Side chains at the interface of a minibinder and a DUF3293 protein

Our target is a DUF3293 domain-containing protein from Rhodanobacteraceae: MDKALLDEFRTTDYLVCLDEVEVAPAHSTIAPGIALPPTSLPSPAPATLAHPWATWASIRIDQSLPESLQTLVGARSWGFITAWNPRSERRVAEDNLTAQRELLTALRSWPEAVIYPAIGIGTNGWSEPSLFIIGLDTAALDALGQRHEQNAYVHGHGNATASLRLLRS

Our starting design is a minibinder of 86 residues: MSKVDKYAKKILKDLYEQFGVLTKEEFKEVKKLLKADIKKAVDTLGEKELKKELKKIKKKFQKYYARIGFRNIENGDLKGDYVKEV

The predicted pose of the binder on its target:
Amino acid sequence: MDKALLDEFRTTDYLVCLDEVEVAPAHSTIAPGIALPPTSLPSPAPATLAHPWATWASIRIDQSLPESLQTLVGARSWGFITAWNPRSERRVAEDNLTAQRELLTALRSWPEAVIYPAIGIGTNGWSEPSLFIIGLDTAALDALGQRHEQNAYVHGHGNATASLRLLRS
Amino acid sequence: MSKVDKYAKKILKDLYEQFGVLTKEEFKEVKKLLKADIKKAVDTLGEKELKKELKKIKKKFQKYYARIGFRNIENGDLKGDYVKEV
């Protein structure tokens, strides 16, 4: 990975959605084969459209997790990954959607995985839909990232600093 | 085309190029809400403050877009009536 691309990864704001639509964040767990509750919402409620009810937590490379994520993660391993734009190369939205659905399906095969919606937003305003996962180690996350030809993902253990893990040299 | 319309179109094009996962009905709703926020900013802020506020508005809608898109990734039919251009 070249220095410019690496710098883009290292300066990205990695945001996790801590939506409490039905239960506390710990109960927003995605078990294998189970969709996120309230998948029936076609759009945000009118009262929240000007003021989103969702809470977002920010992860920054080489920084500690914010308290909300430290509490949520506990002592477990976590990852921030995506199937969007393999090799950091844009493609049509349908291909990205297909790949992201495959990633989500694969993650659901691990009953211990807790999955949250996420997004990475770069300093230039570029962004990619992503997933925040608690309960999988780097062996599982490496395999998924490599399968989807990702350059890197973000990971950590408990309240340790977030680190960038390179999958391609 | 109004100032509000120009800013909204630019932001929506950027969001579509990055995500492109909303249905036509969802996109209409996002556009309506985005225009409302931009109109408030245009009506109340000077040029310098407006530039800063438009960046905040874009980030707000990137997060909103991601939440809707996640639900569509999970539940949506890939052959659904999705927006194909902006």

The site spans target strands bearing L15, W56, I119 and I121, a helix bearing L97, R101 and R108, and a stretch running from P44 to W53. The binder lays its third helix across this surface, with further contacts from its first helix and loops. All the structures are computed, and so is every verdict on whether binding rises, falls or holds; nothing is measured. We build each variant from the best design so far, the incumbent, and compare the two.

We begin with L78F, whose predicted effect on binding is neutral. In this binder loop, leucine rests against the target's L97 and R101, whereas phenylalanine only grazes L97. A new contact between binder Y64 and target P52 may offset the loss. We keep leucine.

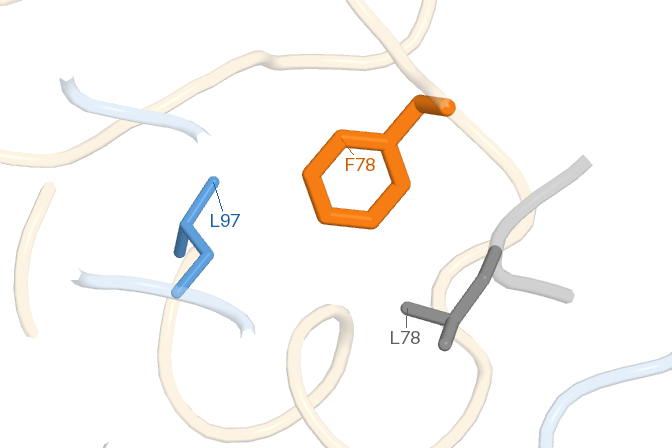
L78F beside target L97, with the old binder laid onto the new pose, the old side chain gray, the new one orange and target residues blue. The close-ups each come from a single predicted structure, whose polar contacts are dashed; some don't hold up in repeat predictions, and the text doesn't count them.

Per the model, R71F probably does not alter affinity for the target. On the binder's third helix, arginine lies against target L41, while the ring meets S43 and P44 instead. It looks like an even trade, and the starting design stays.

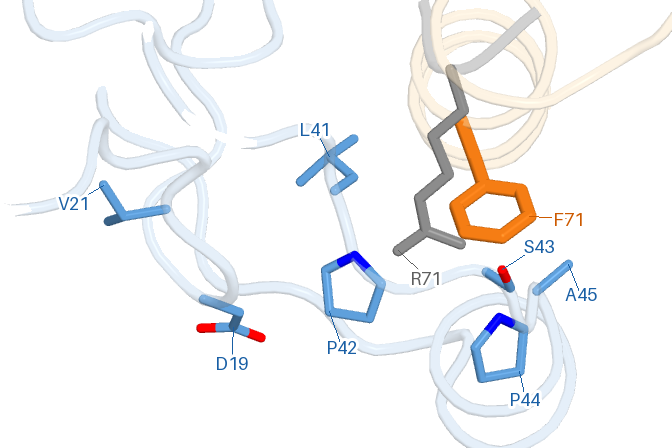
R71F with target residues including L41, S43 and P44.

Next we evaluate K63Y, and the result is a far looser predicted binder than the incumbent. This third-helix lysine lies against target L15 and W56. Tyrosine keeps both and adds P52, W53 and I121, but the binder shifts, losing the salt bridge from its K59 to target D13 and the contact from its F70 to target L104. The ring seems too bulky to fit without disturbing the rest, so lysine remains.

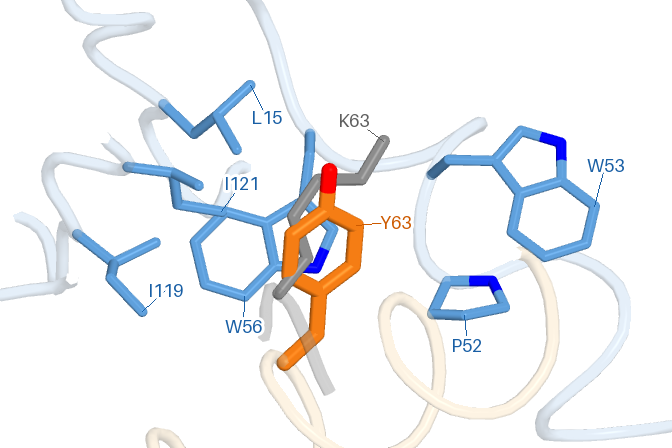
K63Y among target L15, P52, W53, W56 and I121.

For V21Y together with E26S, the computed effect is favorable for binding. In a binder loop, valine hardly reaches target L97, while the larger tyrosine settles against both L97 and W84. On the second helix, serine hydrogen-bonds to the backbone of target A47, where glutamate has no steady partner. The binder also shifts, gaining contacts at target H51 and P52 and giving up some along the R101 helix. We cannot divide the credit, and both edits go forward.

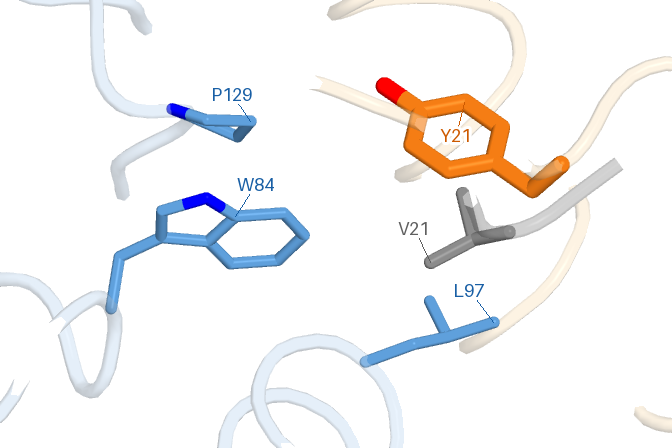
V21Y with target W84, L97 and P129.

According to the model, Y21I with E29A probably lowers affinity sharply. Isoleucine exchanges the tyrosine's hold on target W84 and L97 for contact with E94, and the pose moves. Binder position 29, on the second helix, has no lasting contact in either form. Losing the ring is thus the likelier cause, though the pair cannot prove it. We take neither edit.

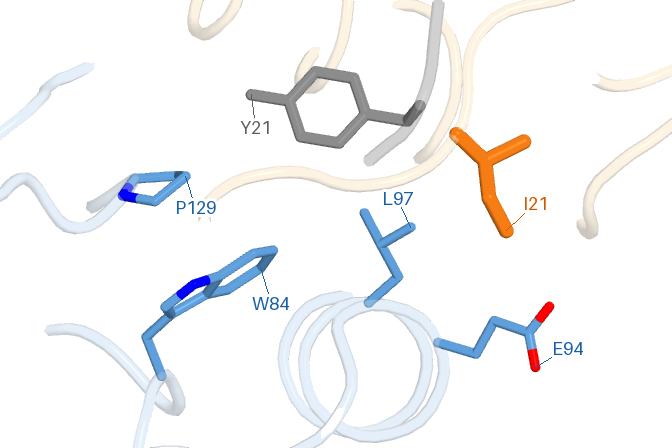
Y21I with target W84, E94, L97 and P129.

The edit now is Y64L, and it gives a tighter predicted binder than the incumbent. From the third helix, both side chains nestle against target L49, P52 and W53, so the partners alone do not explain the gain. Perhaps the smaller leucine fits more comfortably; binder R67 also picks up target T48. Leucine goes forward.

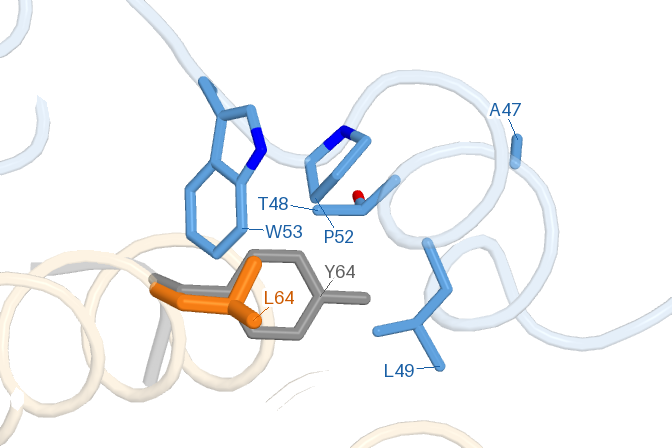
Y64L among target T48, L49, P52 and W53.

For K63Q, the expected effect on binding is neutral. Glutamine keeps the lysine's contacts with target L15 and W56. Recalling the tyrosine here, we can infer that a slender shape matters more than a positive charge. The incumbent stands.

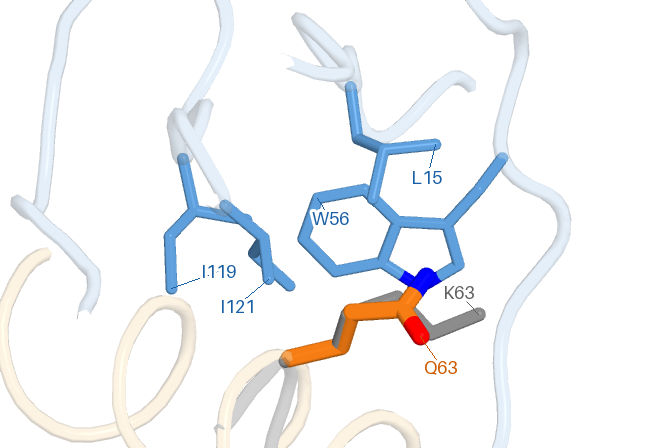
K63Q with target L15, W56, I119 and I121.

The model says that R71E probably boosts affinity. In the incumbent, this arginine forms a salt bridge with target E20 and touches P44. Glutamate instead sits against target P46 and A47, hydrogen-bonding to the backbone of A47 and T48 and to the T48 side chain. Those residues begin a short helix, where exposed amide groups would welcome a carboxylate, something neither arginine nor phenylalanine offers. We adopt glutamate.

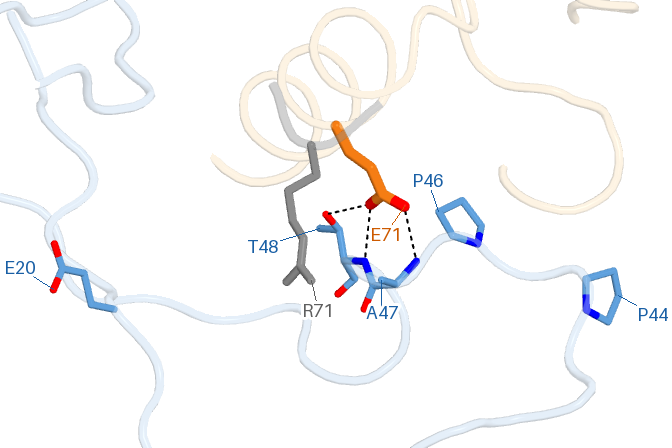
R71E with target E20, P44, P46, A47 and T48.

We turn to E25P, which is modelled to bind about as tightly as the incumbent. On the second helix, proline gives up the glutamate's contact with target P44, while binder K79 gains one with target E94. The P44 contact appears dispensable or compensated, and we retain glutamate.

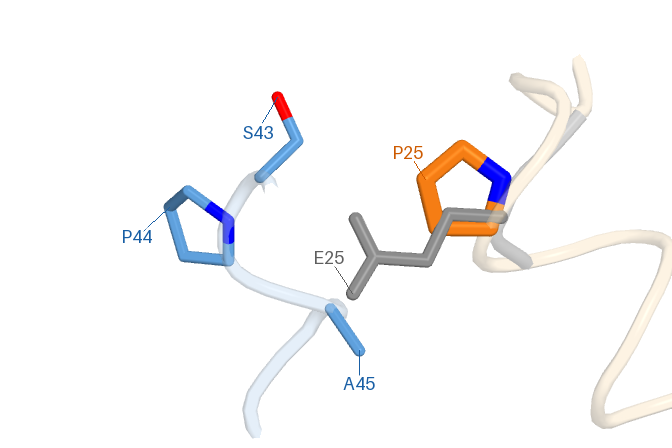
E25P near target S43, P44 and A45.

With Q62L, the predicted effect is unfavorable for binding. This third-helix glutamine leans on target I121 and hydrogen-bonds to S127 and the G125 backbone. Leucine still touches I121 and S127, but its side chain cannot form those bonds, which plausibly explains the decline. Binder Q18 also loses its packing against target W126. Glutamine stays.

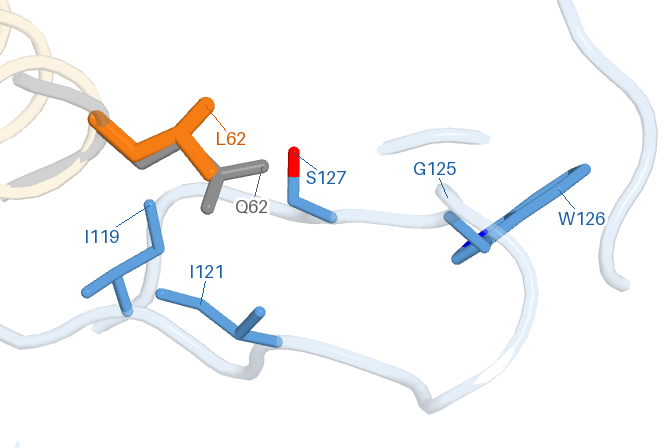
Q62L with target I121, G125, W126 and S127.

Per the model, E17I with Y82W probably leaves affinity unchanged. At position 17, on the first helix, either residue merely brushes target R90 and W126. In the binder's tail, tryptophan keeps the tyrosine's contact with target L97 but drops E94, and backbone hydrogen bonds to target R101 rearrange. Neither edit is kept.

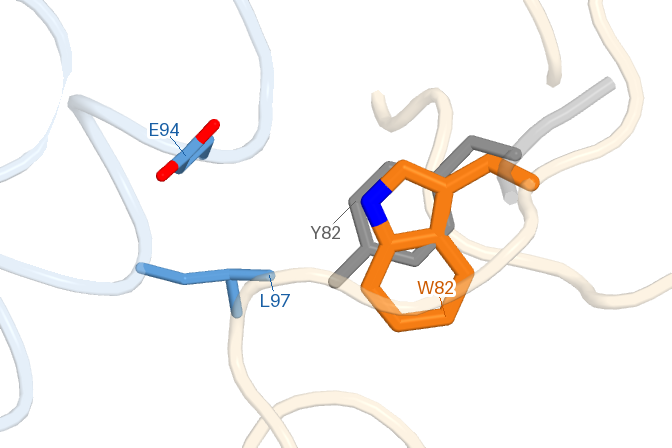
Y82W beside target E94 and L97.

Now we evaluate L64F, and the result is a much looser computed binder than the incumbent. Leucine contacts target L49, P52 and W53, whereas phenylalanine meets H51 and P52. Binder R67 loses its hydrogen bonds to the target backbone there, and binder Y21 parts from target W84. As with tyrosine, a rigid ring seems to suit this spot less well than leucine, which we keep.

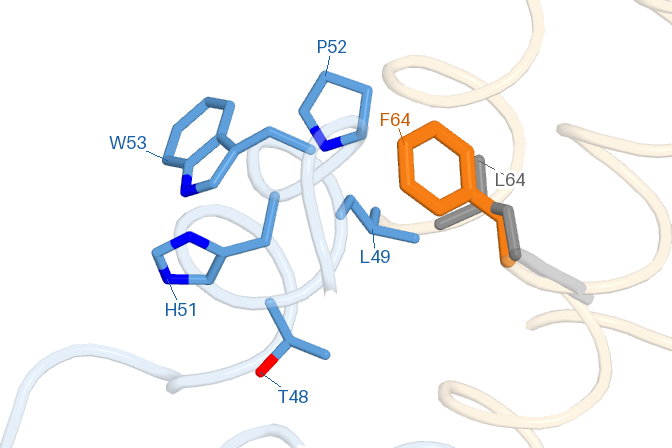
L64F among target L49, H51, P52 and W53.

For E17N, the modelled effect is neutral. Asparagine, like glutamate, only skims target R90 and W126, so the negative charge apparently contributes little. The incumbent is unchanged.

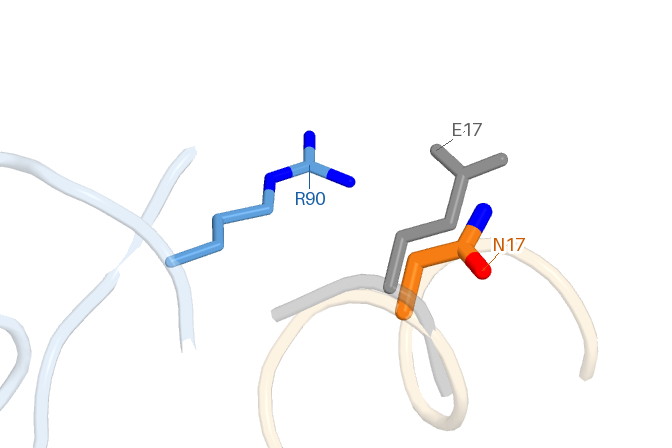
E17N beside target R90.

By the model's estimate, K59M probably lowers affinity. This third-helix lysine touches target I121 and forms a salt bridge with D13, though it also sits near the target's positively charged R60. Methionine preserves only the I121 contact, and binder Y21 comes away from target W84 and L97. The bridge seems worth more than any relief from repulsion, so lysine stays.

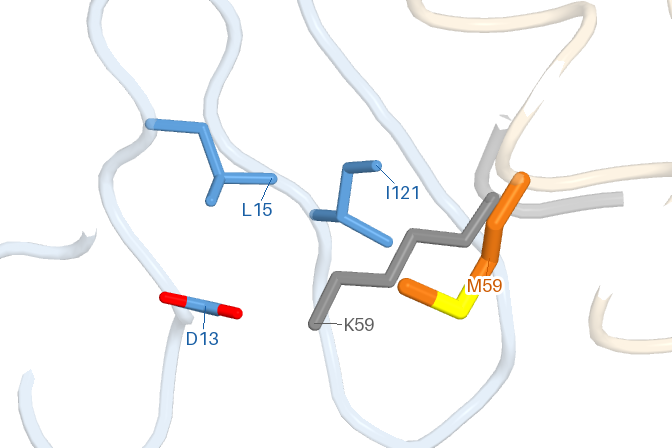
K59M with target D13, L15 and I121.

Here we consider Q18N with K59I, and the variant is a looser predicted binder than the incumbent. On the first helix, glutamine lies against target W126 and hydrogen-bonds to G125 and S127. The shorter asparagine bonds instead to target R90 and, through its backbone, to W84. Isoleucine, like methionine, keeps target I121 but forfeits the D13 bridge. That loss alone might suffice, so the asparagine's share is uncertain. Both edits are set aside.

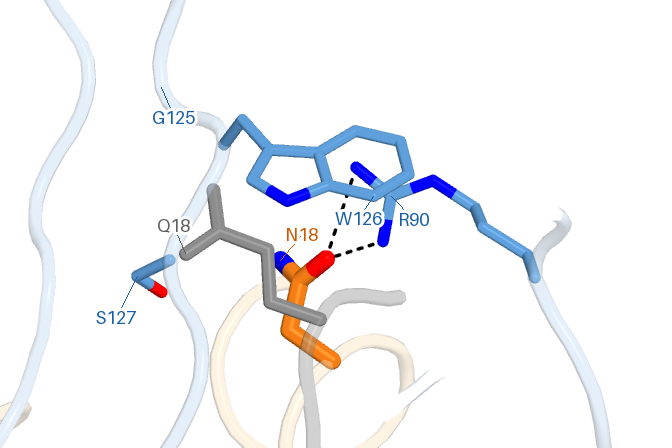
Q18N with target R90, G125, W126 and S127.

For E17Y, the computed effect on binding is neutral. Tyrosine rests against target R90 and hydrogen-bonds to it through its own backbone, a closer engagement than glutamate's glancing one. The contacts do not tell us why this brings no gain, and glutamate remains.

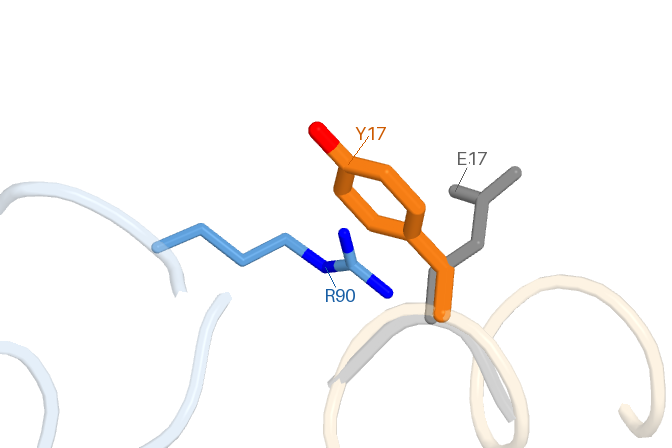
E17Y beside target R90.

The best design overall carries V21Y, E26S, Y64L and R71E. It is predicted to bind far better than the start, and its interface is modelled with confidence. Here is its sequence: MSKVDKYAKKILKDLYEQFGYLTKESFKEVKKLLKADIKKAVDTLGEKELKKELKKIKKKFQKLYARIGFENIENGDLKGDYVKEV

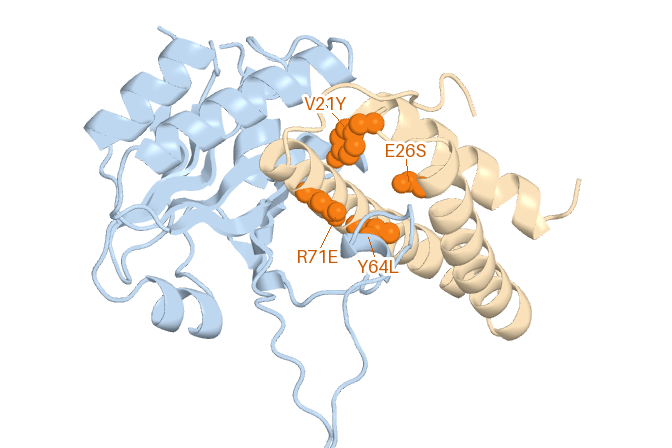
The whole final complex, with the target pale blue, the binder pale orange and the side chains that differ from the start as orange spheres.

So what does this target want? The predictions favor a helix across its strands that combines nonpolar packing with well-placed polar groups. On the binder, that means lysine at 59 for target D13, glutamine at 62 for target G125 and S127, and glutamate at 71 for target A47 and T48. Between them, binder position 63 takes a slender lysine or glutamine, and 64 prefers leucine against target L49, P52 and W53. Tyrosine at binder 21 and glutamine at 18 look useful, and serine at 26 may help, though all are tested only in pairs. Binder F19, R67, F70 and I73 add packing but are never varied, while positions 17, 25, 78 and 82 tolerate the replacements tried. The predictions advise against aromatic rings at binder 63 and 64, and against trading the polar ends of 59 and 62 for purely hydrophobic side chains.